Nanobody mutations at the surface of Spirulina PatD

The starting design is a nanobody that sits against a largely helical face of its target, the heterocyst frequency control protein PatD from Spirulina.

Target sequence: MPSPLNCEQYAAIAKPLLDLRKFLTLPEQSVSMAQKRFVVIKQVYQTTILRLDLERLDPQSRSIVTELHRLIRLLETQLMFLKSARTEAAIALRQQQTLEHLNHFIQLLEQFDPARS

Starting nanobody: QVQLVESGGGLVQAGGSLTLSCVASGRTSEILAMGWFRQAPGKEREFVAAIKLLSQRTNYADSVKGRFTISRDDAKNTVYLQMNSLKPEETAVYYCAASDDYRATTSTEDYDYWGQGTQVTVSS

A model of the two together, with the target as the first chain:
Amino acid sequence: MPSPLNCEQYAAIAKPLLDLRKFLTLPEQSVSMAQKRFVVIKQVYQTTILRLDLERLDPQSRSIVTELHRLIRLLETQLMFLKSARTEAAIALRQQQTLEHLNHFIQLLEQFDPARS
Amino acid sequence: QVQLVESGGGLVQAGGSLTLSCVASGRTSEILAMGWFRQAPGKEREFVAAIKLLSQRTNYADSVKGRFTISRDDAKNTVYLQMNSLKPEETAVYYCAASDDYRATTSTEDYDYWGQGTQVTVSS
Repeated sequence: MPSPLNCEQYAAIAKPLLDLRKFLTLPEQSVSMAQKRFVVIKQVYQTTILRLDLERLDPQSRSIVTELHRLIRLLETQLMFLKSARTEAAIALRQQQTLEHLNHFIQLLEQFDPARS
Repeated sequence: QVQLVESGGGLVQAGGSLTLSCVASGRTSEILAMGWFRQAPGKEREFVAAIKLLSQRTNYADSVKGRFTISRDDAKNTVYLQMNSLKPEETAVYYCAASDDYRATTSTEDYDYWGQGTQVTVSS
């Protein structure tokens, strides 16, 4: 399956994704810092993956991009829920849920790594 | 601008285990791949294991598969090498390496930053 991304595009989204995962795993991590990192991810996503023409993709790639679109919106919502959480238990639960979906996003994105071997 | 410090080396009996650690500091936000290499006396530095930091996909030299495990702790900027069932021929200085190129895997030329190394000695 040829990648719809070149290596530069893949690296450009990989860096802020790694940063976001790091922020979400740190104890007492500022939600505003995680949201700032997510803004960078959205900006890169909008100039790369969001610009892909779904009709020109093979069916597997189209399915992956469709799921990536769903996950990017879910992550945005989950970061807002994390911001509104008031107890340690609610914060921990929302952090874990966000990490699980972020890792799923990363796993799907890896299939578009043009240097994947 | 990136410093790598290895620890965990030492003397161990054949069949024993060691865990090496490599802590990255400095401008680490650009690092996308890390790995372990080793150099025995009189030999060239050889690949042991690598990990892509985002995907966590790993690569191993054939000689260590099933016995060594590389892993990553994002929060600590640390990479580990768990070495089990060590053999005397694995006596070497072990080096941590890092690259801002996510494609870096098995070649020393793939890596821009290197630690000072930690000695591992496996007695028979």

Numbering runs sequentially along each chain, not by an antibody scheme. All structures and effects described here come from computer prediction, not measurement.

The binder's CDR2 loop lies at the centre, with Leu53 and Leu54 on a hydrophobic patch formed by the target's Ala14, Leu17, Leu18 and Ile106. Around it, the binder's Glu30, Arg57 and framework Asp74 form salt bridges with the target's Lys15, Glu110 and Arg21, respectively. From CDR3, Tyr102 reaches across the target's Tyr10, Ala11, Asp113 and Ala115. Each variant is made from the best design so far and compared with it.

Variant 1. With Leu53 to Ile and Tyr102 to Leu, the binder is predicted to bind much less tightly. No reliable placement on the target emerges. Isoleucine branches closer to the backbone, which may spoil the fit on the target's Leu18, while leucine cannot make tyrosine's hydrogen bond to the target's Asp113. Either mutation could be responsible, and neither is kept.

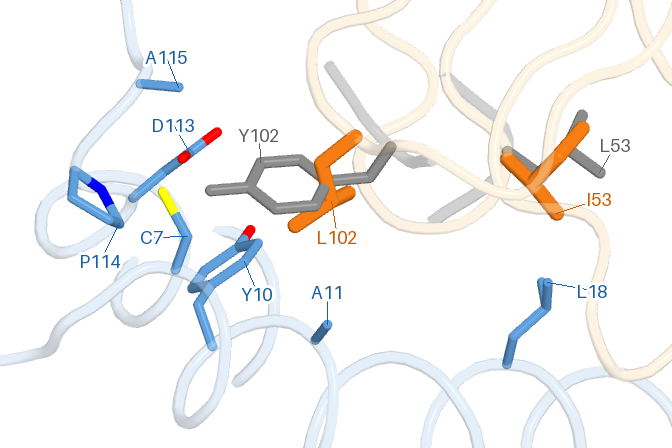
Leu53 to Ile and Tyr102 to Leu, overlaid on the earlier pose near the target's Leu18, Tyr10 and Asp113, with old side chains gray, new ones orange and target residues blue. The close-ups each come from a single predicted structure, whose polar contacts are dashed; only those that persist from model to model count as bonds in the text.

Variant 2. Predicted binding after Tyr102 to Asn is far weaker. The binder's position becomes uncertain. In this design, the much smaller asparagine may be unable to replace the ring's packing on the target's Tyr10, Ala11, Asp113 and Ala115. Tyrosine stays.

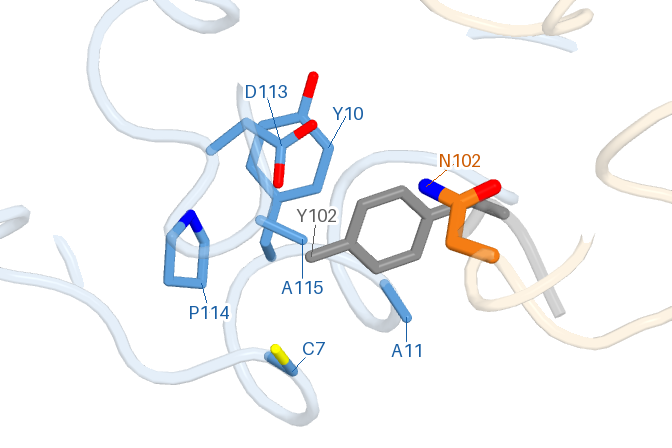
Tyr102 to Asn, overlaid on the earlier pose near the target's Tyr10, Ala11 and Asp113.

Variant 3. Against the target, Asp101 to Lys makes for a better predicted binder. Neither side chain at this CDR3 position holds a steady contact, so the effect is probably indirect. The binder's Lys52 gains a salt bridge to the target's Asp113 and a hydrogen bond to the backbone of Ala115, and its Leu32 now meets the target's Ala11. These gains seem to outweigh some lost packing by the binder's Arg57, Tyr102 and Arg103. Lys101 is carried forward.

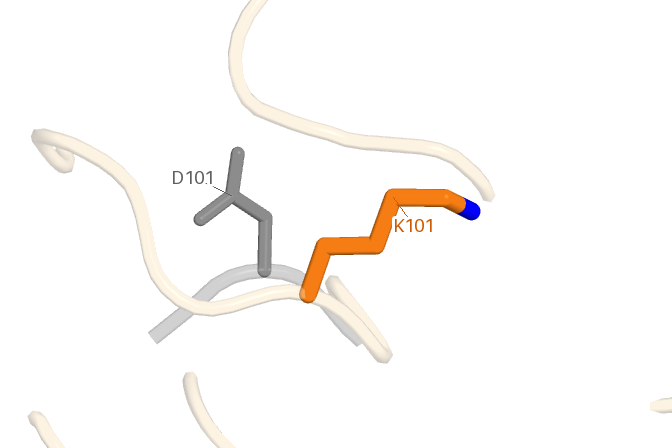
Asp101 to Lys, with no target residue close enough to be drawn.

Variant 4. With Leu53 to Thr, the binder is expected to hold the target much less tightly. Threonine keeps both the contact with the target's Leu18 and the backbone hydrogen bond to Arg21, so the contact pattern does not explain the drop. A short, polar side chain may simply cover Leu18 poorly. Leucine stays.

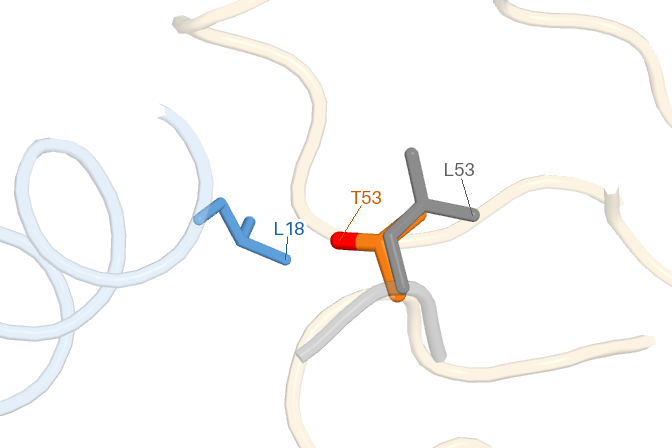
Leu53 to Thr beside the target's Leu18.

Variant 5. Binding after Glu30 to Tyr is computed to be far weaker. Glutamate pairs with the target's Lys15, a salt bridge that neutral tyrosine cannot make, and the variant finds no dependable pose. The charge probably helps anchor CDR1, and Glu30 is retained.

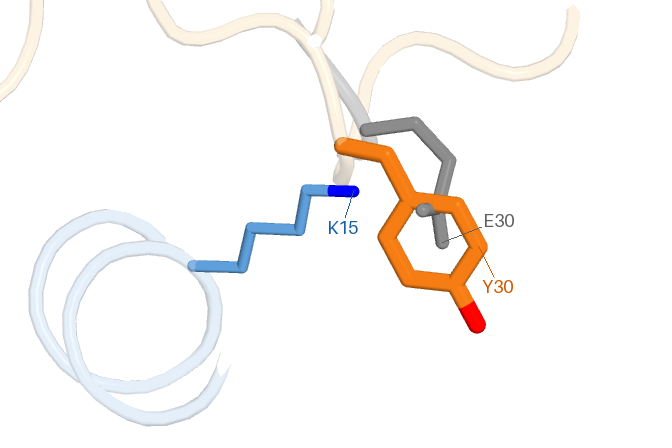
Glu30 to Tyr, overlaid on the earlier pose near the target's Lys15.

Variant 6. Against the target, Lys52 to Gly makes for a much worse predicted binder. The complex has no well-defined arrangement. Glycine removes the side chain that reaches the target's Asp113 and the backbone of Ala115, and it may also loosen CDR2. The mutation is dropped.

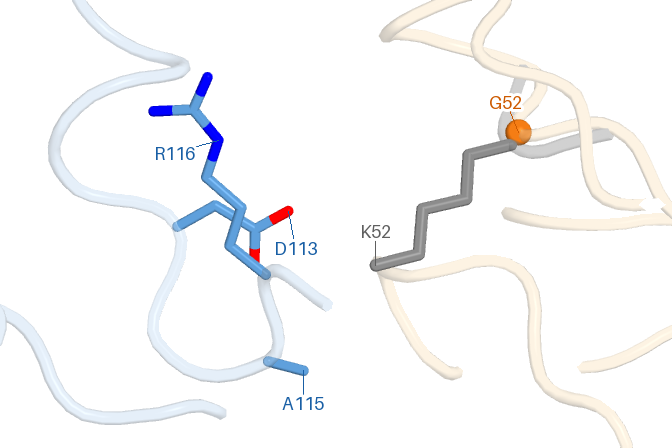
Lys52 to Gly, overlaid on the earlier pose near the target's Asp113, Ala115 and Arg116.

Variant 7. With Lys52 to Ala and Gln56 to His, the modelled binder holds the target much less tightly. Its placement is again unreliable. Gln56 only grazes the target's Arg21, so losing the lysine's salt bridge is the likelier cause, consistent with variant 6, although the histidine may contribute. Neither is kept.

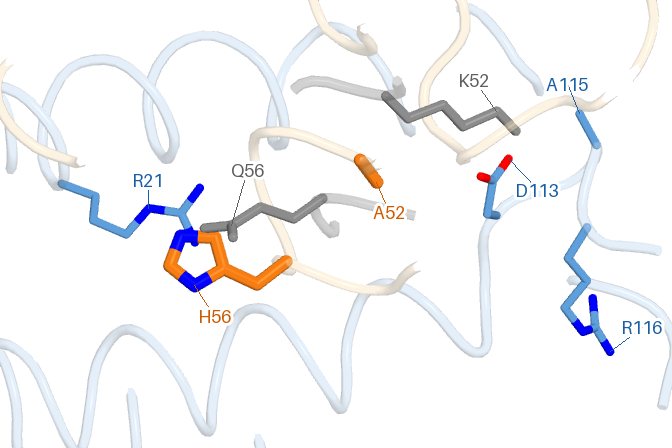
Lys52 to Ala and Gln56 to His near the target's Arg21, Asp113 and Ala115.

Variant 8. Binding after Leu32 to Lys and Leu53 to Gln is predicted to be far weaker. No convincing pose results. Two hydrophobic contacts are exchanged for polar groups: a positive charge beside the target's Ala11, Ala14 and Lys15, and an amide against its Leu18. Their effects cannot be separated, and both leucines stay.

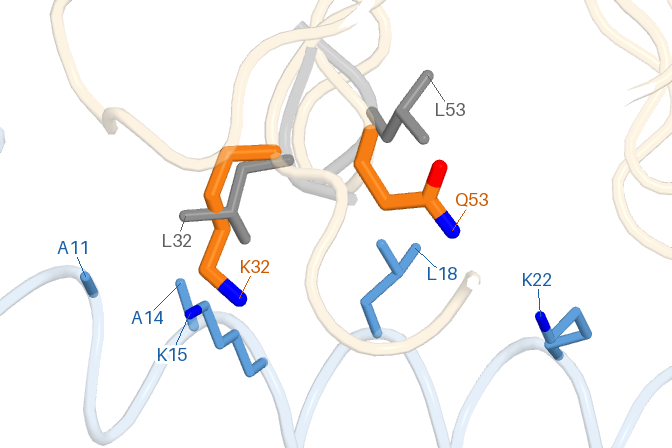
Leu32 to Lys and Leu53 to Gln, overlaid on the earlier pose near the target's Ala14, Lys15 and Leu18.

Variant 9. Against the target, Asp100 to Lys makes for a much worse binder in the prediction. The backbone of this CDR3 aspartate hydrogen bonds to the target's Lys15, whereas the variant has no settled position. Placing a positive charge near that lysine may cause repulsion. Asp100 remains.

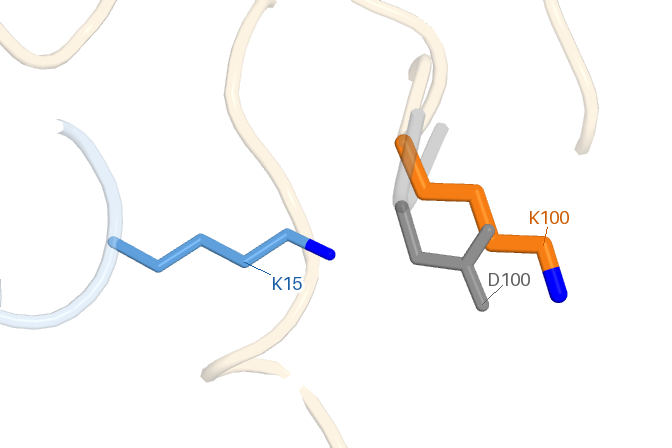
Asp100 to Lys beside the target's Lys15.

Variant 10. With Leu32 to Val, the binder is predicted to bind more tightly. The shorter side chain still rests on the target's Lys15 but withdraws from Ala11 and Ala14. The binder's Tyr102 takes over those two alanines and gives up its packing on the target's Asp113. Trimming CDR1 seems to let CDR3 settle against the helix. Val32 joins Lys101 in the best design so far.

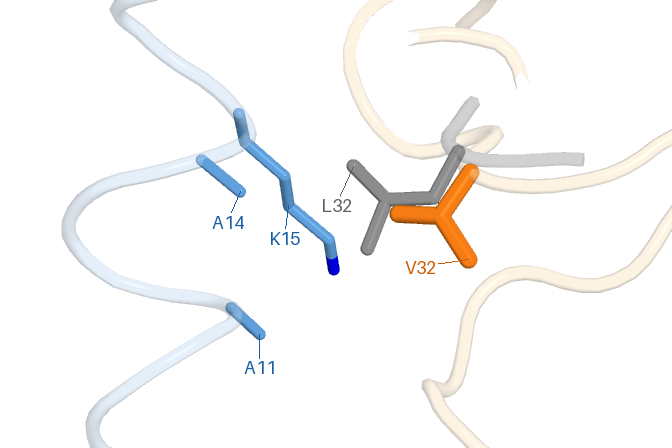
Leu32 to Val beside the target's Ala11, Ala14 and Lys15.

Variant 11. Predicted binding after Tyr102 to Trp and Arg103 to Lys is about the same. Tryptophan keeps tyrosine's contacts with the target's Tyr10, Ala11 and Ala14, extends to Cys7, Asp113 and Pro114, and hydrogen bonds to Asp113. Lysine, like the arginine before it, only brushes the target's Ala115. A wider footprint brings no net gain for this pair, which is not carried forward.

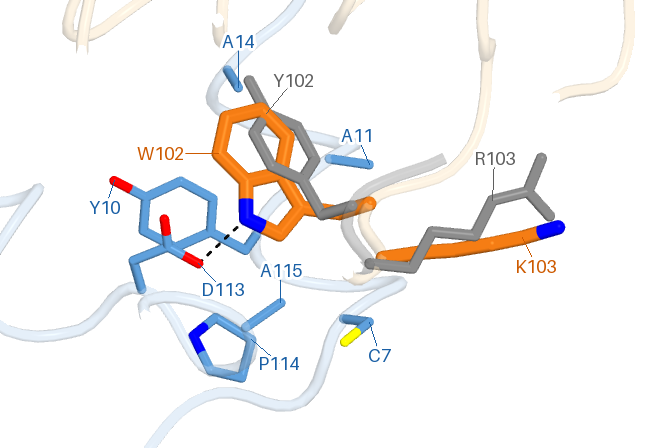
Tyr102 to Trp and Arg103 to Lys near the target's Cys7, Tyr10, Asp113 and Ala115.

Variant 12. Against the target, Leu53 to Phe makes for a worse predicted binder. The ring still meets the target's Leu18, and the backbone bond to Arg21 survives. Nearby, the binder's Gln56 gains packing on Arg21, but its framework Asn77 loses a hydrogen bond to the target's Lys22. Taken with the threonine result, this suggests that the site needs leucine's size and shape as well as its hydrophobicity. Leu53 stays.

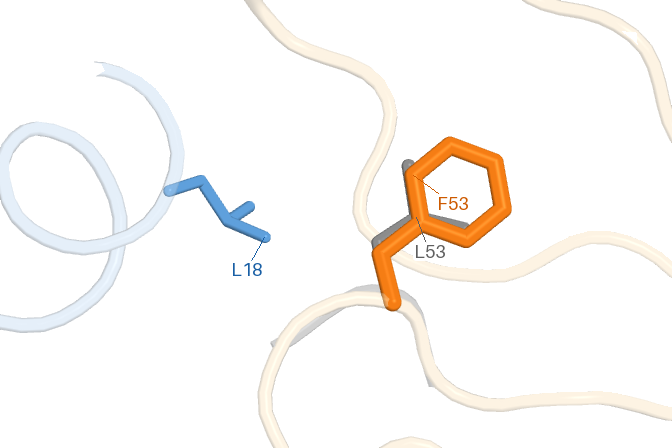
Leu53 to Phe beside the target's Leu18.

Variant 13. With Gln56 to Gly and Tyr102 to Asn, the binder is expected to bind more tightly. Asparagine sits on the target's Cys7, Tyr10 and Ala11 and hydrogen bonds to Asp113, though it leaves Ala14. Glycine gives up a faint contact with the target's Arg21, and the binder's Arg72 comes close to that like charge. Asn102 fared badly in variant 2, so its value seems to depend on context, now including Val32, Gly56 and Lys101. Neither mutation can take the credit alone, and both are carried forward.

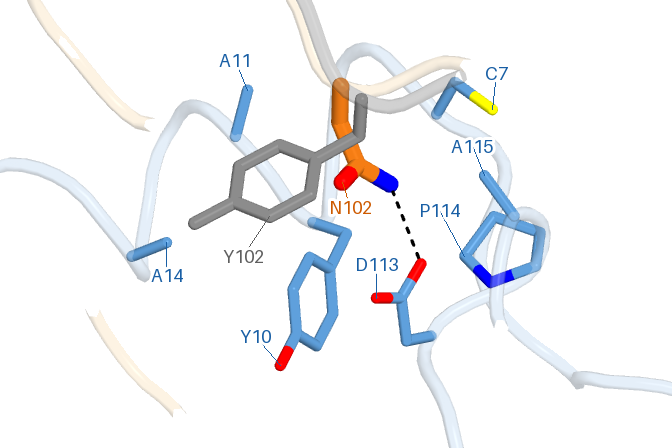
Tyr102 to Asn near the target's Cys7, Tyr10, Ala11 and Asp113.

Variant 14. Modelled binding after Leu54 to Tyr is far weaker. Leucine nestles among the target's Ala14, Leu17, Leu18 and Ile106, but with tyrosine no trustworthy complex emerges. A rigid ring tipped with a hydroxyl is probably too large and too polar for this pocket. Leucine is retained.

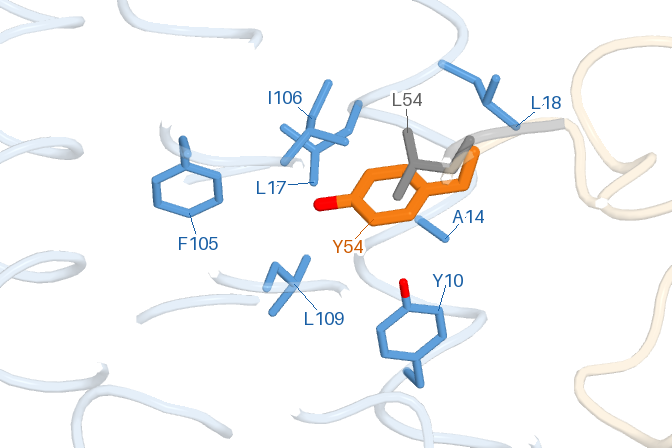
Leu54 to Tyr, overlaid on the earlier pose among the target's Ala14, Leu17, Leu18 and Ile106.

Variant 15. Against the target, Asp100 to Lys together with Asn102 to Tyr makes for a much worse predicted binder. Lys100 keeps the backbone hydrogen bond to the target's Lys15 but brings a like charge near it. Tyrosine regains the target's Ala14 while losing Cys7 and the hydrogen bond to Asp113. Both may contribute, and neither is kept.

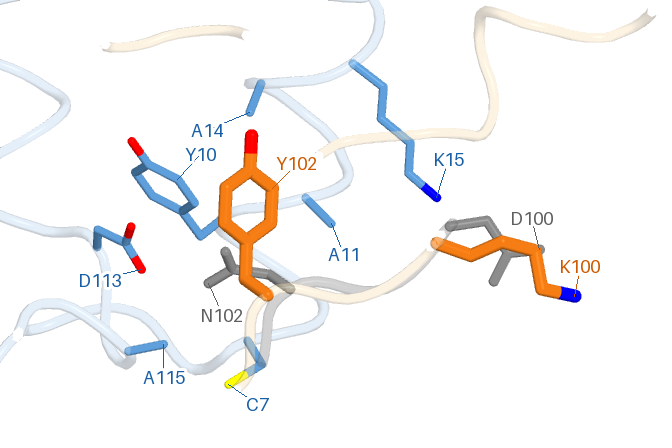
Asp100 to Lys and Asn102 to Tyr near the target's Lys15, Tyr10 and Asp113.

Variant 16. With Val32 to Tyr, the binder is computed to bind much less tightly. Valine's contact with the target's Lys15 gives way to an uncertain pose. Since shortening leucine helped here, a large ring probably crowds the helix. Val32 stays.

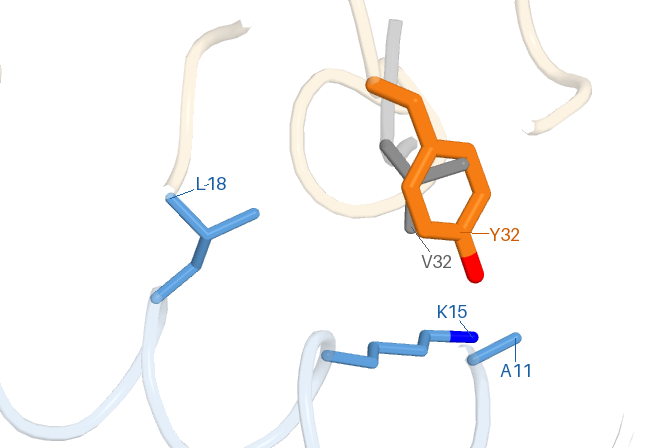
Val32 to Tyr near the target's Ala11, Lys15 and Leu18.

Variant 17. Binding after Asp100 to Lys alone is predicted to be weaker. The backbone bond to the target's Lys15 persists, which again points to side-chain charge as the likely cause. The loss is smaller than in variant 15, suggesting that asparagine suits position 102 better than tyrosine in this background. Asp100 stays.

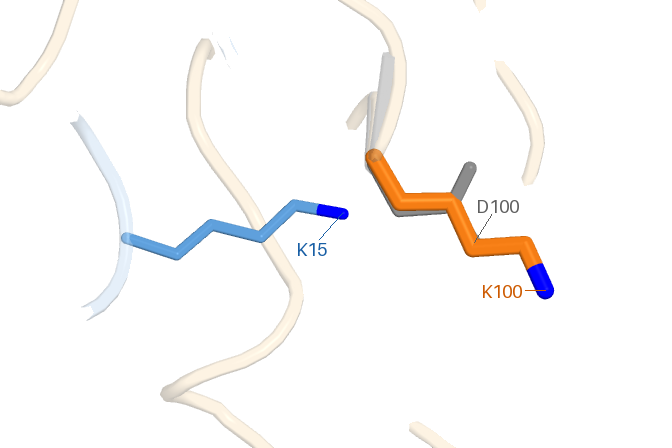
Asp100 to Lys beside the target's Lys15.

The best design overall is variant 13, which carries Leu32 to Val, Gln56 to Gly, Asp101 to Lys and Tyr102 to Asn. It is predicted to bind far better than the starting design, with a confidently modelled interface.

Final nanobody: QVQLVESGGGLVQAGGSLTLSCVASGRTSEIVAMGWFRQAPGKEREFVAAIKLLSGRTNYADSVKGRFTISRDDAKNTVYLQMNSLKPEETAVYYCAASDKNRATTSTEDYDYWGQGTQVTVSS

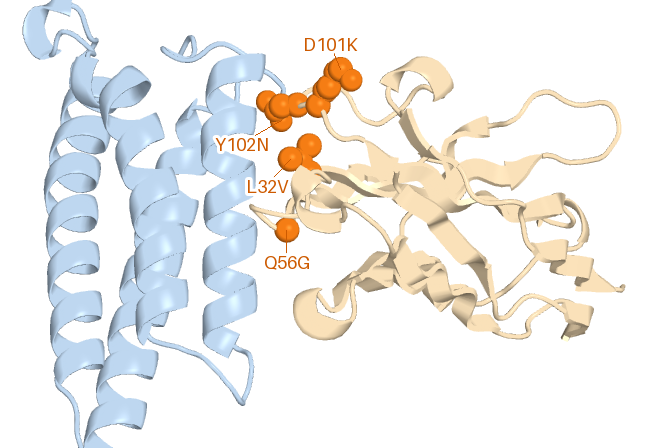
The whole final complex, with the target pale blue, the binder pale orange and side chains that differ from the start as orange spheres.

Against PatD, the predictions favor a hydrophobic centre ringed by matched charges. The binder's positions 53 and 54 do best as leucines, covering the target's Leu18 and the neighbouring pocket while their backbone bonds to Arg21. The target's Lys15 favors acidic binder residues at 30 and 100 and a small hydrophobic one at 32, and its Asp113 favors the binder's Lys52. The binder's Arg57, Asp74 and Asn77 complete the rim, meeting the target's Glu110, Arg21 and Lys22, though these three binder positions are never varied.

Lysine is favored over aspartate at binder position 101 despite having no steady contact. Position 102 depends on its surroundings: asparagine, bonded to the target's Asp113, does well alongside Val32, Gly56 and Lys101. The predictions argue against aromatic rings at binder positions 30, 32, 53 and 54, a small polar residue at 53, removal of Lys52, and added positive charge near the target's Lys15.